How does a binder grip a surface that mixes aromatic rings, polar side chains and exposed backbone? It has to cover the greasy parts while compensating the polar groups for the water they lose. That is the problem posed by this target, a cyclophilin TM1367-like domain-containing protein, and the binder facing it is a nanobody of 122 residues. All structures and outcomes here are model predictions, and none has been checked by experiment.

Target sequence: MSTKIKIHTASTGYVEAEIIEEKNPETSKAIIDSLPFESSASTWGEEVYFSIPVDVNEEKSQQEVEIGDCGYWPSGNCFCIFFGRTPASSGDKPVAASPVNVFGRVLGDPKVFNKVKDGETIKVEKA

Starting nanobody: QVQLQESGGGLVQPGGSLTLSCAASGYTFSYAAMGWFRQAPGKENEGVAAINDDGSFITYADSVKGRFTISRDNAKDTVYLRMNSLKPEDTAIYYCASLYSNKDTRYAKSYWGQGTQVTVSS

This is the structural model for those sequences.
């Protein structure tokens, strides 16, 4: 049974994502167990990231991810949403600044996160 | 108050070189990954190069690989972009960007500079 979450900002409205437990199961469990949470969004190219009350170690981390991936950044305790090129990208794929544990994927068009402004409230809850 | 200030832009002939600097202040620079973006007239922003907080991971856009070098000096709170073999298509405003996070305070934020113009023309 896969858990679905919904992500909300004033600029995007609700955006659904699903938790993908297979790759980073400890990260996925910690995220689910901490829902709901809210934070202040920051952007870094075509990435939105925000601090969350989750503290887990690096798992099966990676720096090159796919458009639509949700990753957890252990060093920063951040939920990251990748929707295109970051300053670290060499091509069209997102590249994280440091390795992230991918734990989910945005459903629908992740490019809607281009609307997010620095400092916007971002909320995540079970769908 | 956080500031990122780019410098080192200017006019250069094709084949020439420039080094851009981005001086950071108002936060702990060693907690931040740094990147360079550029925007040419009539084009979208594109990432150019990035370097993580301790310098152990560096990436470049395909269009600049082998010609540009990113580096950082955490003692001087500064990131650099050495640009060699410059071409007219490198003409753009170059922006410094910072991806900061402090896990002790659970504070994360990105910062952007105002940009510096690079013009490659004969």
């Amino acid at each position: 049974m896969s858990t679905k979450i919904k992500i909300h900002t004033a600029s995007t409205g609700y955006v659904e994502a699903e938790i993908i437990e297979e790759k980073n199961p400890e990260t996925s469990k910690a995220i689910i167990d901490s829902l709901p949470f809210e934070s202040s969004a920051s952007t870094w190219g075509e990435e939105v990231y925000f601090s969350i009350p989750v503290d887990v170690n690096e798992e099966k981390s990676q720096q090159e991810v796919e458009i639509g991936d949700c990753g957890y950044w252990p060093s920063g305790n951040c939920f990251c949403i990748f929707f295109g090129r970051t300053p670290a990208s060499s091509g069209d794929k997102p590249v994280a600044a440091s390795p992230v544990n991918v734990f989910g994927r945005v459903l629908g068009d992740p490019k809607v996160f281009n609307k997010v402004k620095d400092g916007e409230t971002i909320k995540v809850e079970k769908a | 108050q956080v500031q990122l200030q780019e410098s080192g832009g200017g006019l250069v002939q094709p084949g020439g070189s420039l080094t851009l600097s981005c001086a950071a202040s108002g936060y702990t620079f060693s907690y931040a990954a740094m990147g360079w973006f550029r925007q040419a007239p009539g084009k979208e922003n594109e990432g150019v190069a990035a370097i993580n907080d301790d310098g152990s991971f560096i990436t470049y856009a395909d269009s600049v690989k082998g010609r540009f070098t990113i580096s950082r000096d955490n003692a001087k709170d500064t990131v650099y972009l050495r640009m060699n073999s410059l071409k007219p298509e490198d003409t753009a405003i170059y922006y410094c960007a910072s991806l900061y996070s402090n896990k002790d305070t659970r504070y994360a934020k990105s910062y952007w500079g105002q940009g510096t113009q690079v013009t490659v023309s004969s």

Numbering runs sequentially along each chain, with no antibody scheme applied. Each mutant is made from, and compared with, the best design so far, called the parent.

## Ile58 to threonine

What does I58T, in the binder's CDR2 loop, do?

Prediction: Binding is essentially unchanged. Ile58 has no consistent contact with the target, and the smaller, more polar threonine only grazes the target's Gln63. There seems to be little at stake here, and the parent stays.

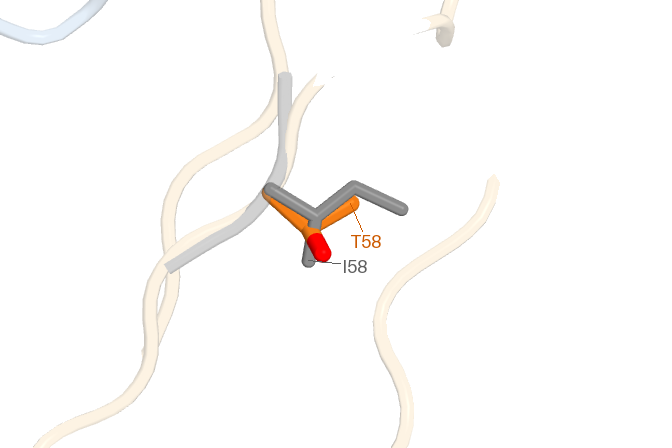
I58T, with the old binder laid onto the new pose and no target residue near enough to draw; close-ups show old side chains in gray, new ones in orange and target residues in blue. Each close-up shows one of several predicted models, with close polar atoms joined by dashes; the text follows the consensus of the predictions, so the two can differ.

## Ala50 to lysine

How does A50K, also in CDR2, fare?

Prediction: A large loss. Ala50 rests against the target's Ala88, whereas the mutant has no reliable pose. A long, charged side chain probably cannot fit where a methyl group sat. Alanine stays.

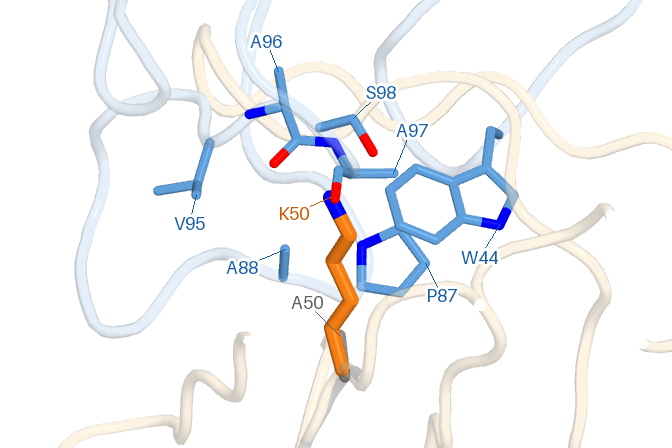
A50K laid onto the parent's pose, with target residues including Trp44, Pro87 and Ala88.

## Lys109 to threonine

What happens with K109T in CDR3?

Prediction: The modelled interaction gets weaker. Lys109 hydrogen-bonds to the target's Tyr49 through its backbone, and the mutant's placement is uncertain. Threonine has the same backbone groups, so that contact does not explain the loss. Lysine is kept.

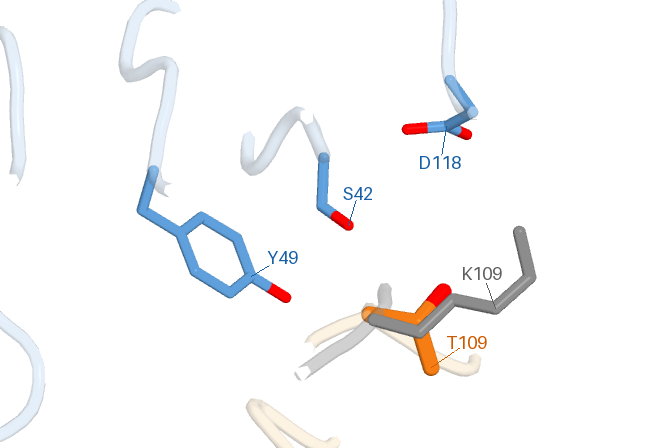
K109T with the target's Ser42, Tyr49 and Asp118.

## Ser110 to histidine

What about S110H, one step along CDR3?

Prediction: The mutant is predicted to bind worse. Ser110 hydrogen-bonds to the backbone of the target's Thr43, and its own backbone bonds to Tyr49. With histidine, no dependable pose emerges. The ring may be too bulky for this close polar fit, and the mutation is dropped.

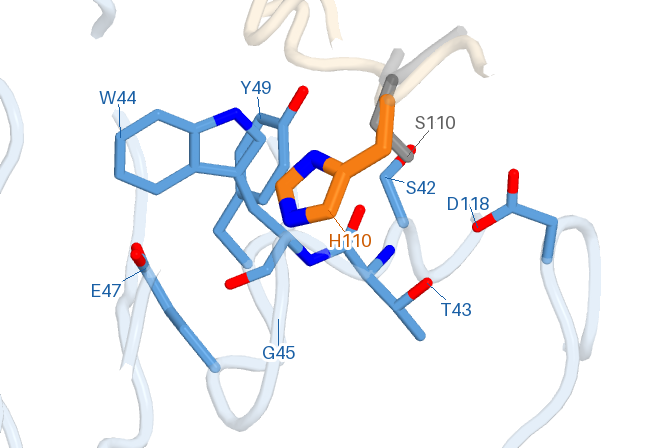
S110H laid onto the parent's pose, with target residues including Thr43, Trp44 and Tyr49.

## Ser110 to lysine

How does the same position respond to S110K?

Prediction: Again the effect is negative. Serine's bonds to the target's Thr43 and Tyr49 give way to an uncertain pose. Flexible lysine and ring-shaped histidine both outgrow serine and lack its hydroxyl, which suggests that a short hydrogen-bonding group matters. The parent is unchanged.

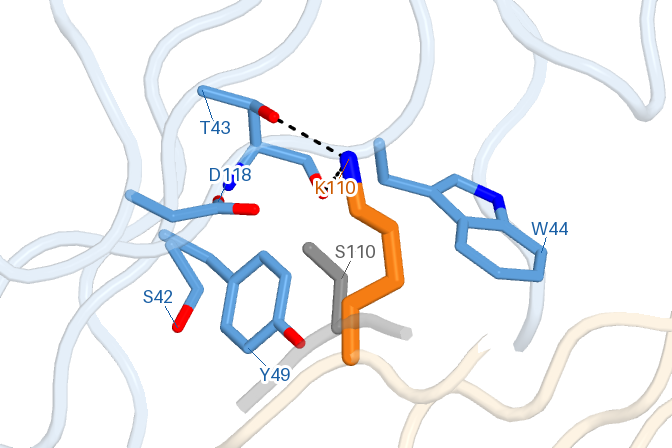
S110K with target residues including Thr43, Trp44 and Tyr49.

## Lys103 to histidine

What is the effect of K103H in CDR3?

Prediction: It is predicted to impair binding severely. Lys103 lies against the target's Asn77, while the mutant cannot be placed with confidence. Histidine is shorter, stiffer and mostly uncharged, and this one comparison cannot say which difference matters. Lysine remains.

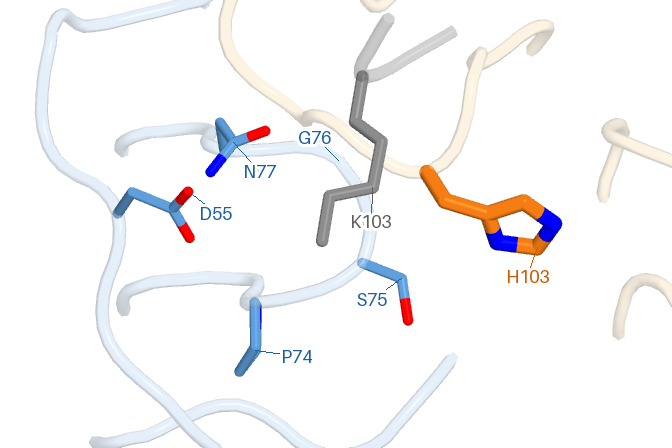
K103H laid onto the parent's pose, with target residues including Asp55, Gly76 and Asn77.

## Leu99 to lysine

What does L99K do at the start of the CDR3 loop?

Prediction: A large gain. Leu99 packs against the target's Trp44, Tyr49 and Trp73. Lysine keeps that packing and adds a salt bridge to the target's Glu47. The likely advantage is its dual character: a hydrocarbon stem to lie along the rings, and a positive tip to meet the acid. This mutant becomes the parent.

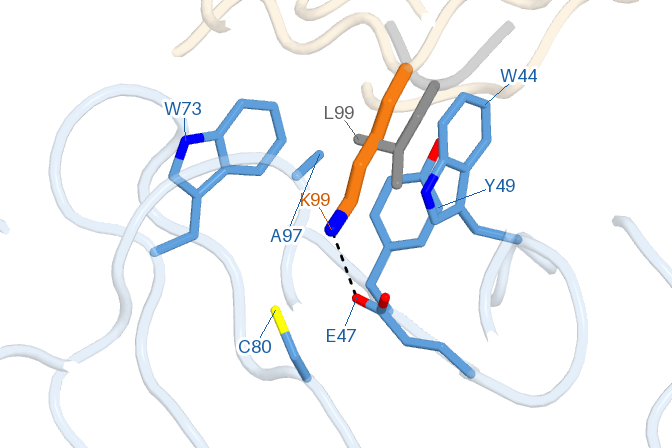
L99K with target residues including Trp44, Glu47, Tyr49 and Trp73.

## Lys109 to glutamate

What follows from reversing a CDR3 charge with K109E?

Prediction: The mutant is expected to bind worse. The backbone bond to the target's Tyr49 survives. Elsewhere, the binder's Phe37 trades the target's Trp44 for Gly45, and its Asp62 gains a backbone bond to the target's Ser90.

Both threonine and glutamate remove a positive charge near the target's Asp118, so a lost attraction could account for both results, though the parent shows no steady salt bridge there. Lys109 stays.

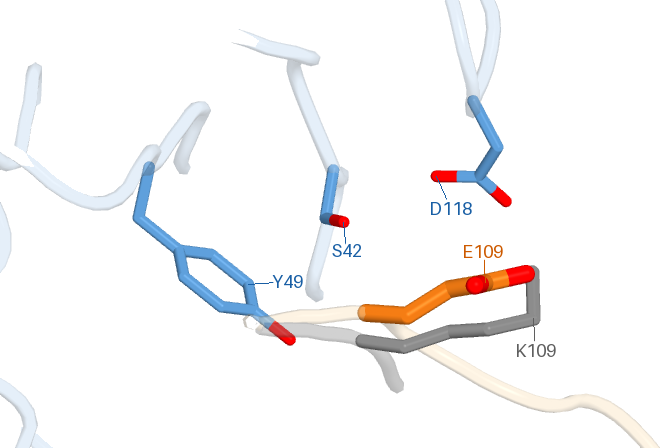
K109E with the target's Ser42, Tyr49 and Asp118.

## Ser110 to threonine

How does S110T compare with the parent?

Prediction: The modelled interaction gets stronger. In this parent, Ser110 bonds to the backbone of the target's Thr43, and to Tyr49 through both backbone and side chain. Threonine preserves all of this and also packs on Trp44. Unlike histidine or lysine, it keeps the hydroxyl, and its extra methyl group plausibly supplies the new contact. The mutation is carried forward.

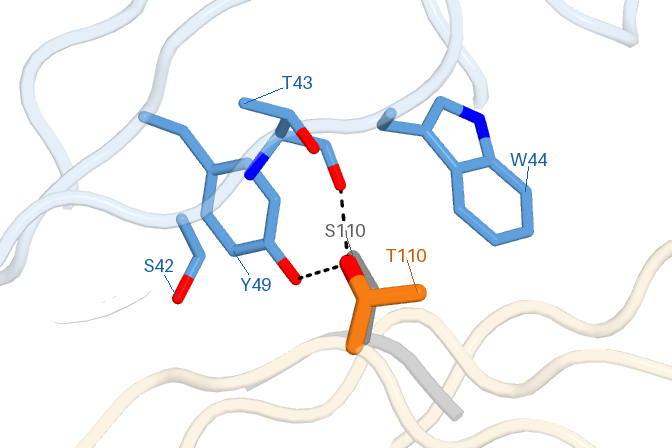
S110T with the target's Ser42, Thr43, Trp44 and Tyr49.

## Thr59 to glycine

What happens when T59G removes a CDR2 side chain?

Prediction: The effect is strongly positive. Thr59 packs on the target's Ala88 and hydrogen-bonds to its backbone, whereas glycine only brushes Pro87 and Ala88. However, the binder's Ala49 now forms a backbone-to-backbone bond with Pro87, and its Phe37 gains contact with the target's Gly45. The binder's Ser101 loses its packing and hydrogen bond to the target's Gly76.

Threonine may have been holding the two surfaces apart, so that even a side chain with good contacts carried a net cost. Gly59 joins the parent.

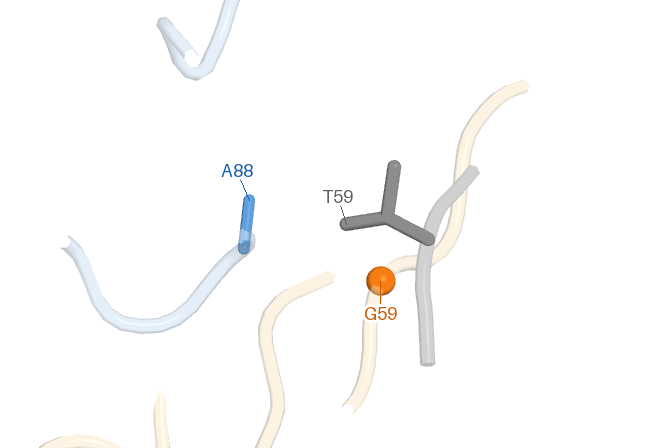
T59G with the target's Ala88.

## Tyr100 to tryptophan

What does the larger ring of Y100W do in CDR3?

Prediction: No appreciable change. In the current parent, Tyr100 has no lasting contact with the target, and tryptophan only skims the target's Tyr49. Extra aromatic surface seems of little use with nothing to pack against. Tyrosine is retained.

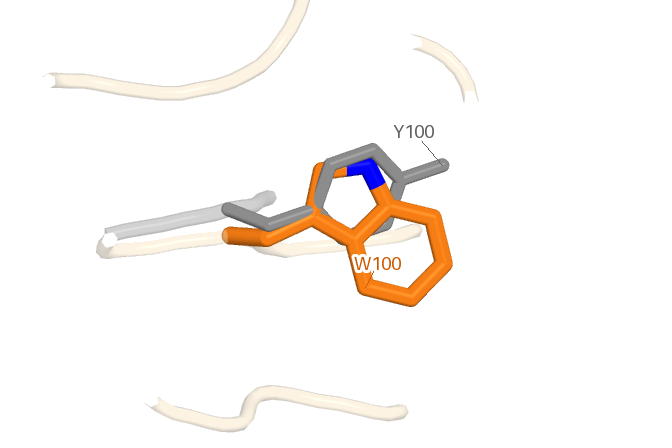
Y100W, with no target residue near enough to draw.

## Tyr107 to methionine

And what of Y107M, further along CDR3?

Prediction: Binding stays about level. Tyrosine and methionine each make only glancing contact with the target's Ser51, so the ring appears to contribute little to the interface. The parent stands.

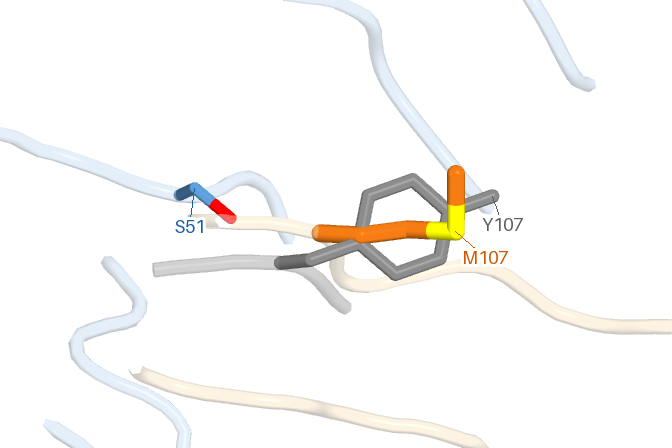
Y107M with the target's Ser51.

## Gly59 to glutamine

How does G59Q fare in CDR2?

Prediction: Binding is predicted to be far weaker. Glutamine packs on the target's Ala88, which glycine only brushes, but the binder's Phe57 loses contact with the target's Val95. Threonine and glutamine both touch Ala88 more and both fare much worse than glycine, supporting the idea that this spot needs room. Glycine stays.

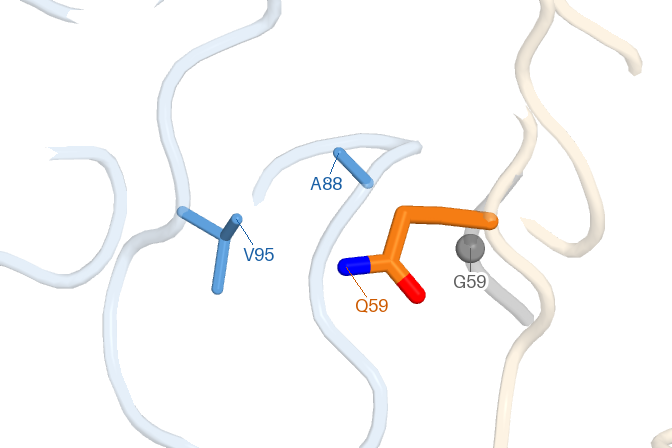
G59Q with the target's Ala88 and Val95.

## Gly35 to alanine

What does the methyl group of G35A do in CDR1?

Prediction: The net effect is neutral. Gly35 hardly reaches the target's Trp44, while alanine packs on both Trp44 and Pro87. Meanwhile, the backbone bond between the binder's Ala49 and Pro87 disappears. The changes may cancel, and the mutation is not adopted.

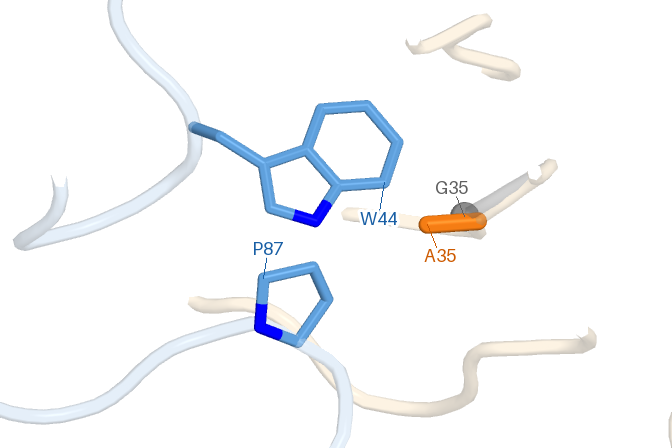
G35A with the target's Trp44 and Pro87.

## Ala97 to phenylalanine

What comes of A97F at the base of the binder's CDR3?

Prediction: The modelled interaction gets much weaker. The binder's Ala97 packs on the target's Trp44, and phenylalanine touches Pro87 as well. But the binder's Phe37 and Thr110 both lose Trp44, and its Ala49 loses the bond to Pro87.

New links, a hydrogen bond from binder Ser101 to target Gly76 and a salt bridge from binder Lys109 to target Asp118, do not make up for this. The ring probably wedges apart a region that was already well filled. Alanine is kept.

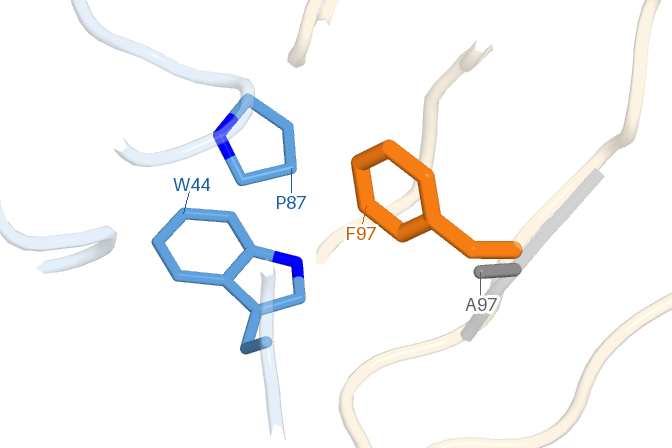
A97F with the target's Trp44 and Pro87.

## Ser101 to alanine

What is the result of S101A in CDR3?

Prediction: It is predicted to improve binding. Ser101 packs on the target's Trp73 but has had no hydrogen bond to Gly76 since T59G. Alanine packs on both residues. Removing a hydroxyl with no partner on the target may lower the cost of shedding water and permit a closer fit. The mutation is kept.

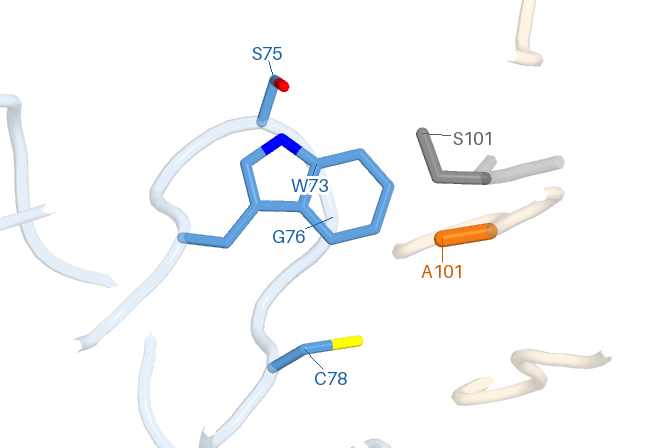
S101A with the target's Trp73, Ser75, Gly76 and Cys78.

## The resulting design

The best design combines L99K, S110T, T59G and S101A. It is predicted to bind far better than the starting nanobody, and its interface is modelled with confidence.

Final nanobody: QVQLQESGGGLVQPGGSLTLSCAASGYTFSYAAMGWFRQAPGKENEGVAAINDDGSFIGYADSVKGRFTISRDNAKDTVYLRMNSLKPEDTAIYYCASKYANKDTRYAKTYWGQGTQVTVSS

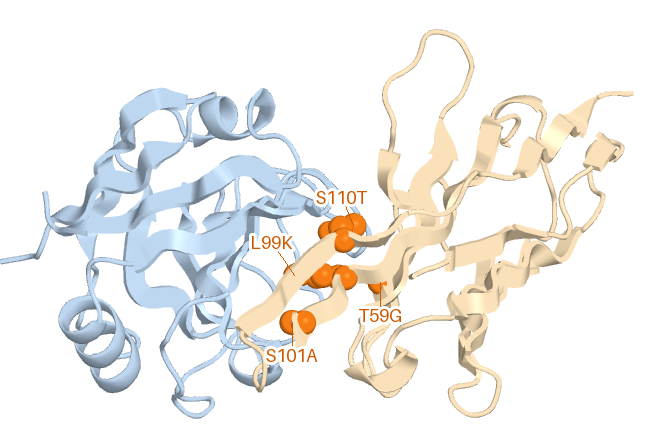
The whole final complex, with the target in pale blue, the binder in pale orange and the side chains that differ from the start as orange spheres.

## What this target wants

In CDR3, the predictions favor lysine at binder position 99, lying against the target's Trp44, Tyr49 and Trp73 while pairing with Glu47. They favor threonine at 110, for its hydroxyl and compact packing, and a small nonpolar residue at 101. The binder's Lys103 and Lys109 are best left in place, while its Arg106 and Ala108, never varied, add hydrogen bonds along the target's Ser51, Ile52 and Ser42.

Near the target's Trp44, Pro87 and Ala88, the predictions favor small residues: glycine at binder position 59 and alanine at 50 and 97, with either glycine or alanine at 35. These appear to leave room for the binder's Phe37, Phe57 and backbone to meet the target. The substitutions tried at binder positions 58, 100 and 107 make little difference.

The changes to avoid, on these predictions, are added bulk at binder positions 50, 59 and 97, large side chains at 110, and loss of the lysines at 103 and 109.